Our target was a fibroblast growth factor family protein from Giardia, or possibly one domain of it: MIELANRALIRLRSCNTGKYLRIMRTGEVNATGGKGPDAVFIVHRIDANHIKLNSAESTKYWLRVDPNGEIHTDGNSGQASRFVVKHDSRFNISLSPVECLDWHLGATRTGVVPPCTNVTSGRDGRFIVERVESWPTNY

We started from this nanobody: QVQLVESGGGLVQPRGSLRLSCAASGFTFYILEMSWYRQAPGKEREMVSTISLLGANINYSDSVKGRFTISRDNAKNTVYLHMNSLKPEDTAVYYCNAKYDGLNPWGQGTQVTVSS

Structure prediction before any mutation:
């Protein structure tokens, strides 16, 4: 999908909070963000359905899902941080770790990112993909 | 062919100021973190300052905090280092570095000399 092309800069707006998924400078992950820089991800496409998500502003941070479904930011450019993308519509997606398709990256109504085991394919497991312009010019 | 070219170095008196520029060319997509490093004679190259793609993450070495300011202009693919209150200890070759496409290209450097 063009919205999730390799190296695309995106934001992910939680369908549950209306706010943005972000990785803060501390490494904390939540879905309470505005359209700030810490909500911008770089898409790293592995194949047609698999991606990795890297913080554009703290490039050492990659989303990773551990064996218990917990979200971490200590992923790297390696294989451990892969998500399967499923589209409900052009911009409405869910993200599952490649090794467990019943799990979902998601957000509670208060903006907590719970273990992927605790997220459904409903509103709590859905995001609206928003492209960031290819080259922001203001700092 | 990716290139980083530093400019703005020179000879300056103590407590003086300089503005360094690093112009990037030959890049086909965005450059992530951009950085300034410096190397004095006989010493190891050291980090001076870093700036993230969107400018929200800026770091300075302790030796330059409060005196140097990093900024970037993504429309021009250029990073700047405003150096104020210069000291003889700031004398070094200043290098630009970029995080691009899994690589970390370097510029050739610009000499800054602060007279004692």
């Amino acid at each position: 999908m063009i919205e999730l092309a390799n190296r695309a800069l995106i934001r992910l707006r939680s369908c549950n909070t209306g706010k943005y998924l972000r990785i803060m400078r501390t490494g904390e992950v939540n879905a309470t963000g505005g359209k700030g820089p810490d909500a911008v991800f770089i898409v790293h496409r592995i194949d047609a359905n698999h991606i990795k998500l890297n913080s554009a502003e703290s490039t050492k941070y990659w989303l990773r899902v551990d064996p218990n479904g917990e979200i971490h930011t200590d992923g790297n450019s390696g294989q451990a941080s892969r998500f399967v993308v499923k589209h409900d519509s052009r911009f409405n997606i869910s993200l599952s770790p490649v090794e467990c398709l019943d799990w979902h990256l998601g957000a509670t109504r208060t903006g907590v990112v719970p273990p992927c085991t605790n997220v459904t394919s409903g509103r709590d497991g859905r995001f609206i993909v928003e492209r960031v312009e290819s080259w922001p010019t203001n700092y | 062919q990716v290139q980083l070219v530093e400019s703005g170095g020179g000879l300056v008196q103590p407590r003086g100021s300089l503005r360094l520029s690093c112009a990037a060319s030959g890049f086909t997509f965005y450059i992530l973190e951009m950085s300034w490093y410096r190397q004095a004679p006989g010493k190891e190259r050291e980090m001076v300052s870093t700036i993230s793609l969107l400018g929200a993450n800026i770091n300075y070495s302790d030796s330059v905090k409060g005196r140097f300011t990093i900024s970037r202009d993504n429309a021009k693919n250029t990073v700047y280092l405003h150096m104020n209150s210069l000291k003889p200890e700031d004398t070094a070759v200043y290098y630009c570095n970029a995080k691009y496409d899994g690589l970390n290209p370097w510029g050739q450097g610009t000499q800054v000399t602060v007279s004692s």

Residues are numbered sequentially along each chain. Every structure and binding effect described here was predicted by computation rather than measured.

The site had two neighbouring parts. The binder's CDR1 lay against target R7, L9, I42 and T59, while CDR2 gathered hydrogen bonds around target E57 and touched the hydrophobic P37 and V40. Each candidate was made from, and compared with, the best design so far, which we'll call the parent sequence.

We began with Y30N and S52L. Binder Y30 had rested on target R7 and L9 and hydrogen-bonded to the R7 backbone, while binder S52 had hydrogen-bonded to target E57. The candidate was predicted to bind far worse. No reliable pose emerged, perhaps because an aromatic surface and a hydrogen-bonding serine disappeared together.

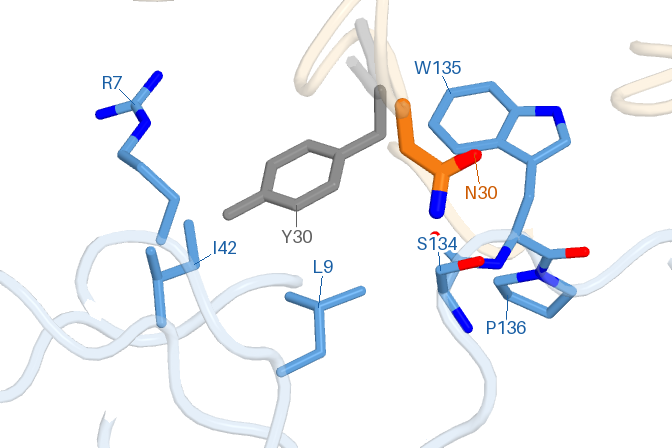
Y30N is overlaid on the parent's pose near target R7 and L9, with the old side chain gray, the new one orange and target residues blue. Here and below, any dashes link polar atoms that lie close in one sampled model; some don't hold up in repeat predictions, and the text doesn't count them.

Next came S52F and G55D. Both original residues had hydrogen-bonded to target E57, the glycine through its backbone. These mutations were expected to hurt badly, and the binder could not be placed with confidence. A bulky ring and a negative charge probably made poor neighbours for that glutamate.

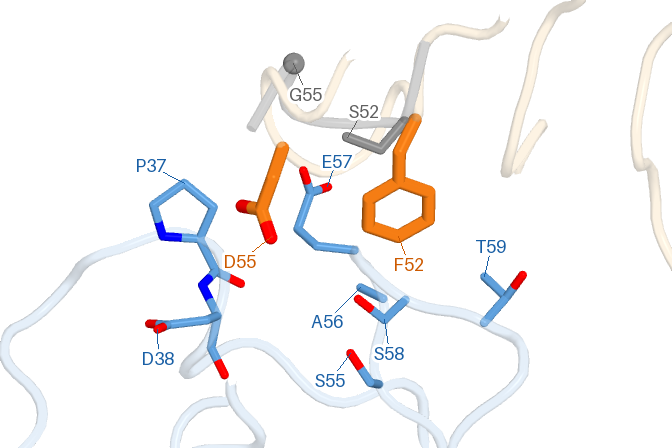
S52F and G55D are overlaid on the parent's pose near target P37 and E57.

Y30F with S52G removed hydroxyls from the residues that had bonded to target R7 and E57. The pair was predicted to be very damaging. It left no dependable pose, suggesting that at least one hydroxyl mattered.

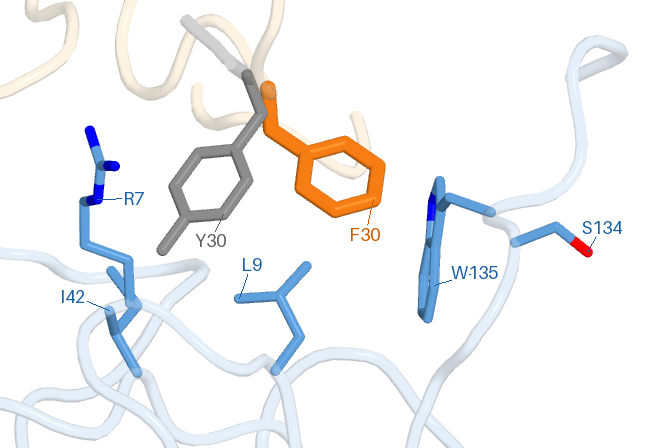
Y30F is shown beside target R7, L9 and W135.

Another candidate combined Y30D, at the tyrosine on target R7 and L9, with G55N, at the glycine bonded to target E57. It was predicted to destabilize the complex greatly. Its geometry was uncertain, though aspartate would plausibly cover a leucine poorly.

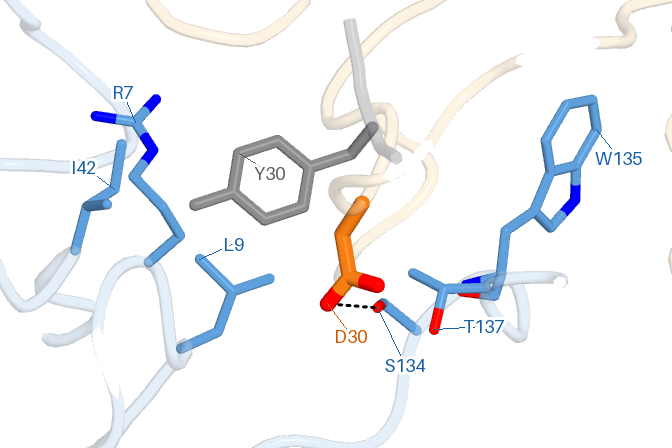
Y30D is shown with target R7, L9 and I42.

L32T and G55Q changed the leucine lying against target I42 and T59, along with that same glycine. This was predicted to be very harmful, with no convincing pose. Lost hydrophobic surface, lost backbone freedom or both might have been responsible.

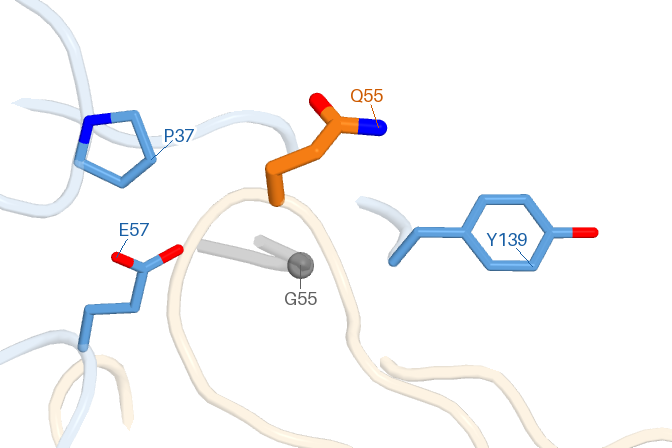
G55Q is shown near target P37, E57 and Y139.

Then came F29D and L54F. Binder F29 had leaned on target R7, and binder L54 on target P37, V40, E57 and Y139. The candidate was predicted to bind better and became the parent sequence. D29 formed a salt bridge with target R7, and binder Y30 gained a backbone hydrogen bond to that arginine. F54 kept most of the leucine's contacts, exchanging target Y139 for W135. Charge pairing and broader hydrophobic packing could each have contributed.

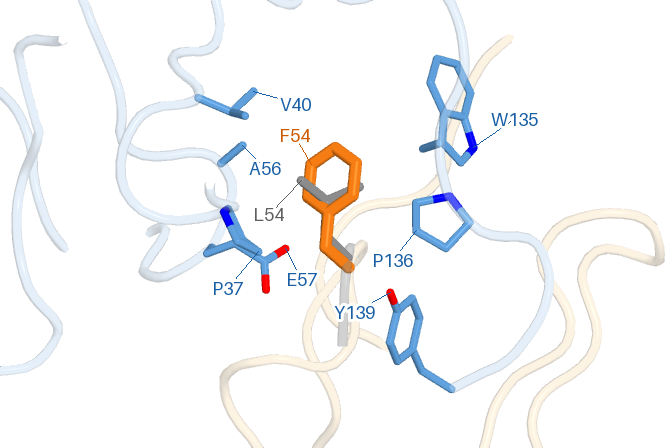
L54F is shown among target P37, V40, E57 and W135.

L32I and L53G altered two leucines, one touching target I42 and T59, the other bonded through its backbone to target E57. Together they were expected to hurt severely. No trustworthy pose remained, possibly because different branching and added flexibility unsettled the loops.

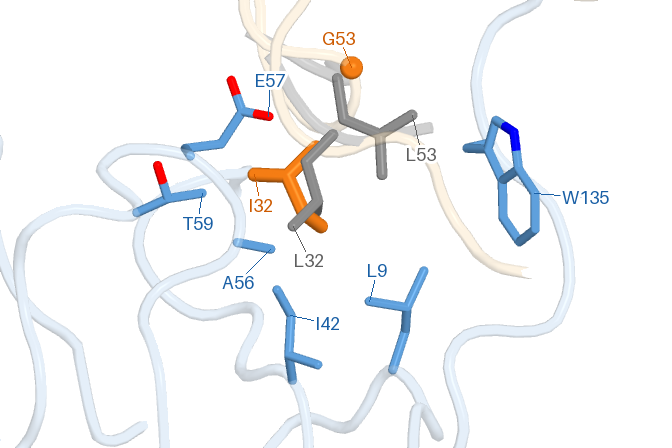
L32I and L53G are overlaid on the parent's pose near target L9, I42, E57 and T59.

Y30H and F54D replaced the binder's rings on target W135, which had also covered target L9 and V40, respectively. The candidate was predicted to bind far worse and could not be reliably positioned. A carboxylate facing hydrophobic residues was one likely cost.

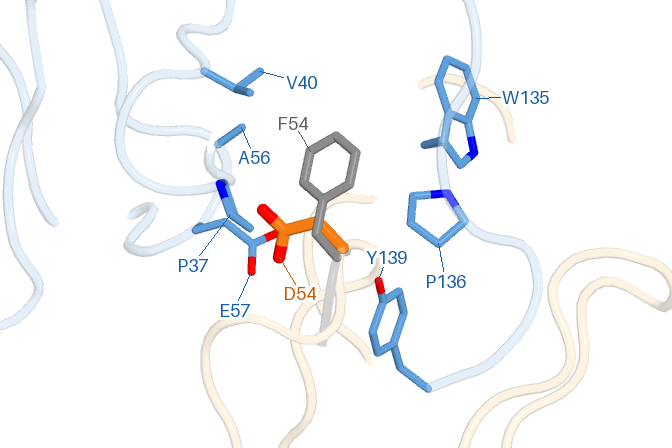
F54D is overlaid on the parent's pose near target P37, V40 and W135.

F54V changed the ring on target P37, V40 and W135 again, alongside Y100I, at a CDR3 residue that had only grazed target R7. These mutations were predicted to be highly damaging, leaving the pose unresolved. Valine may have been too short for the patch, although the tyrosine could have supported the binder's own structure.

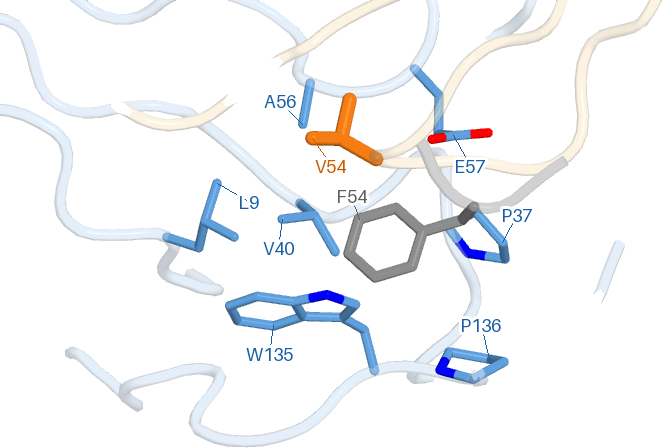
F54V is overlaid on the parent's pose near target P37, V40 and W135.

D29F and Y30S took the binder's salt-bridge partner for target R7 back to phenylalanine and shortened the tyrosine on target R7, L9 and W135. The pair was predicted to be harmful. F29 still touched the arginine, but S30 reached only target L9, so lost polar bonds and lost packing probably both counted.

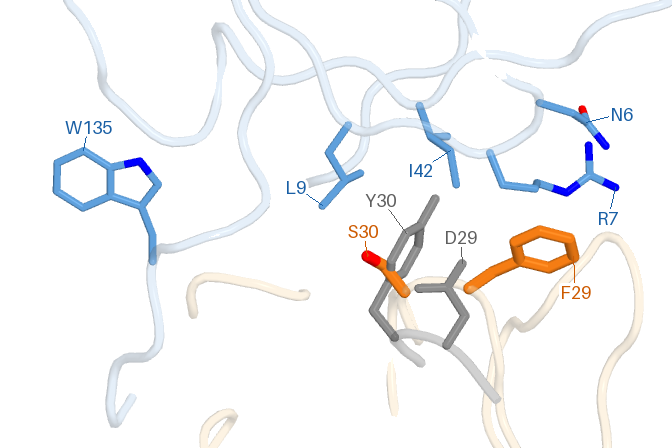
Y30S and D29F are shown with target R7, L9 and W135.

S52G returned, now with D101H. Binder S52 had hydrogen-bonded to target E57, and binder D101 had rested against target R7. This combination was expected to help, and it became the parent sequence. G52 only brushed the glutamate, but binder N57 gained packing and a backbone hydrogen bond there. H101 stayed against the arginine, while binder D29 lost its packing and Y30 a backbone bond. Glycine may have let CDR2 settle differently. In hindsight, this cast suspicion on Y30F in the earlier pairing.

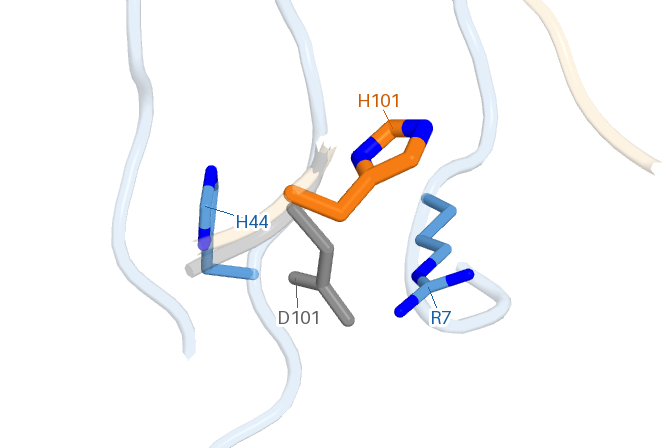
D101H is shown beside target R7 and H44.

G52A and F54Y added a methyl to the glycine brushing target E57 and a hydroxyl to the ring on target P37, V40 and W135. They were predicted to destabilize the complex. Yet A52 packed against the glutamate, Y54 kept the ring's partners, and binder H101 gained a hydrogen bond to target R7. Although binder K99 lost its packing on target T59, the contacts gave no clear explanation.

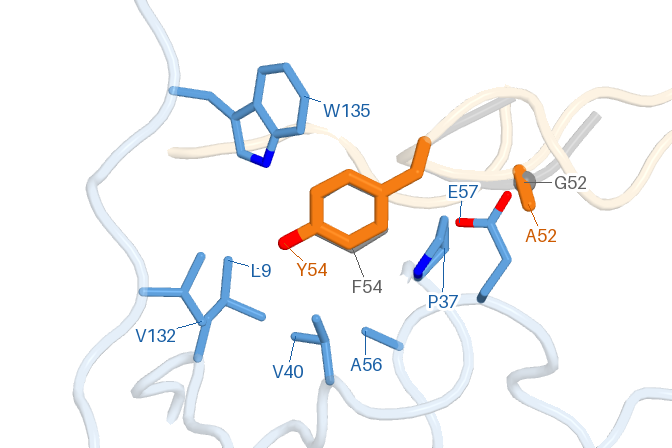
F54Y and G52A are shown with target P37, V40, E57 and W135.

Next were Y30M and I51V. Binder Y30 had bonded to the target R7 backbone and covered target L9 and W135, while binder I51 had scarcely reached target Y139. The candidate was predicted to bind far worse. Methionine preserved the packing but lost the hydrogen bond, and valine made no lasting contact. Hydrophobic bulk alone seemed insufficient at position 30, though I51V could have shared the blame.

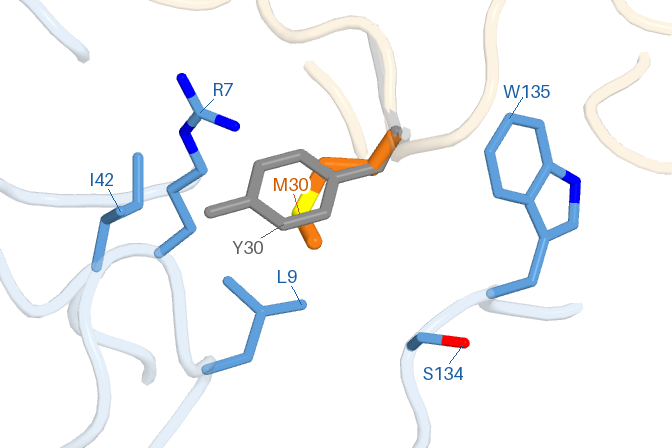
Y30M is shown beside target R7, L9 and W135.

F54Y, at the ring on target P37, V40 and W135, was then paired with G55R, at the glycine bonded to target E57. This was expected to hurt. Both kept their backbone bonds, and new contacts appeared elsewhere, but Y54 lost target W135. A shifted ring may have outweighed those gains.

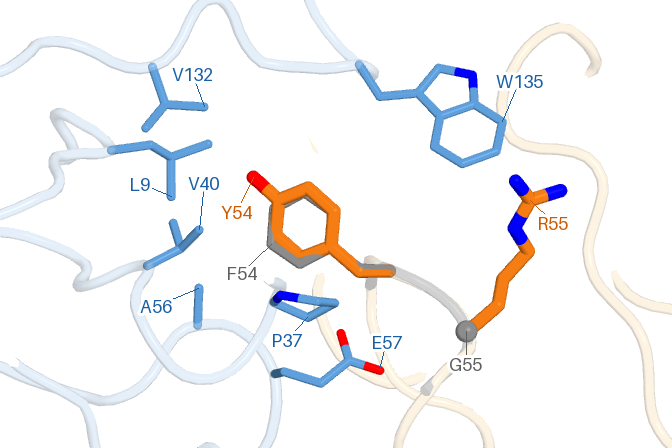
F54Y and G55R are shown near target P37, V40, E57 and W135.

E33D and G102D changed CDR1 and CDR3 residues that had no consistent contact with the target. They were predicted to be advantageous and entered the parent sequence. D33 hydrogen-bonded to target T59, while D102 remained without a steady partner. Binder Y30 regained its backbone bond to target R7, and framework R72 engaged target T137. The shorter acid perhaps suited the threonine better, but neither mutation was tested alone.

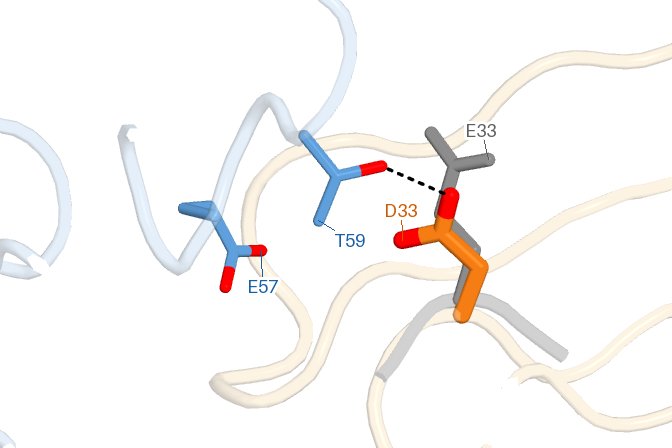
E33D is shown with target E57 and T59.

L53F and G55M enlarged two residues whose backbones had bonded to target E57, the leucine also touching target W135. The candidate was predicted to destabilize the complex severely. It had no credible pose, possibly because the CDR2 turn became crowded.

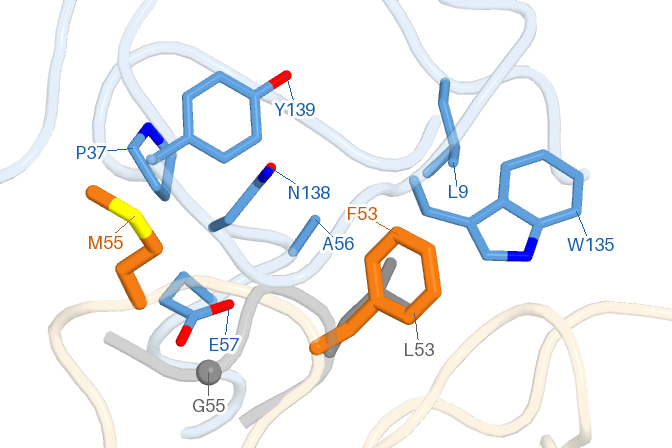
L53F and G55M are overlaid on the parent's pose near target E57, W135 and Y139.

The best design therefore carried F29D, E33D, S52G, L54F, D101H and G102D. It had a confidently modelled interface and was predicted to bind far better than the start: QVQLVESGGGLVQPRGSLRLSCAASGFTDYILDMSWYRQAPGKEREMVSTIGLFGANINYSDSVKGRFTISRDNAKNTVYLHMNSLKPEDTAVYYCNAKYHDLNPWGQGTQVTVSS

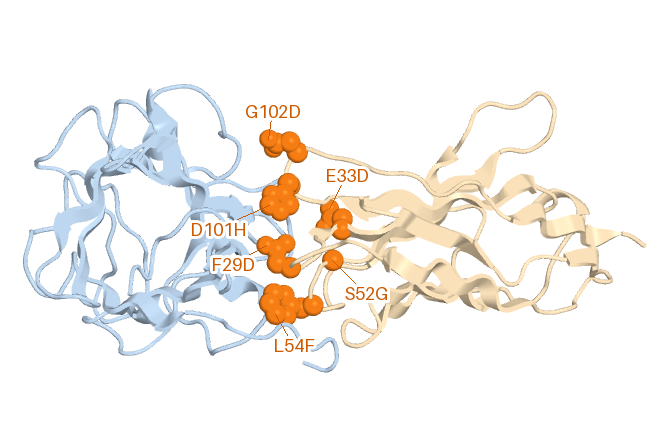
The final complex is shown with the target pale blue, the binder pale orange and side chains that differ from the start as orange spheres.

So what did this target want? Mutations always came in pairs, so preferences at single positions remain inferences. Around target R7 and L9, the predictions favored binder D29 for a salt bridge, Y30 for both a ring and a hydrogen bond, and H101 against the arginine. Near target I42 and T59, they favored a hydrophobic leucine at binder position 32 and a short acid at 33. In CDR2, they favored F54 against target P37, V40 and W135, with a small residue at 52, leucine at 53 and glycine at 55, in a turn whose backbone gripped target E57 from binder L53 through N57.

The predictions argued against replacing binder Y30, making position 54 smaller or more polar, altering L32 or L53, and adding bulk at 52 or 55.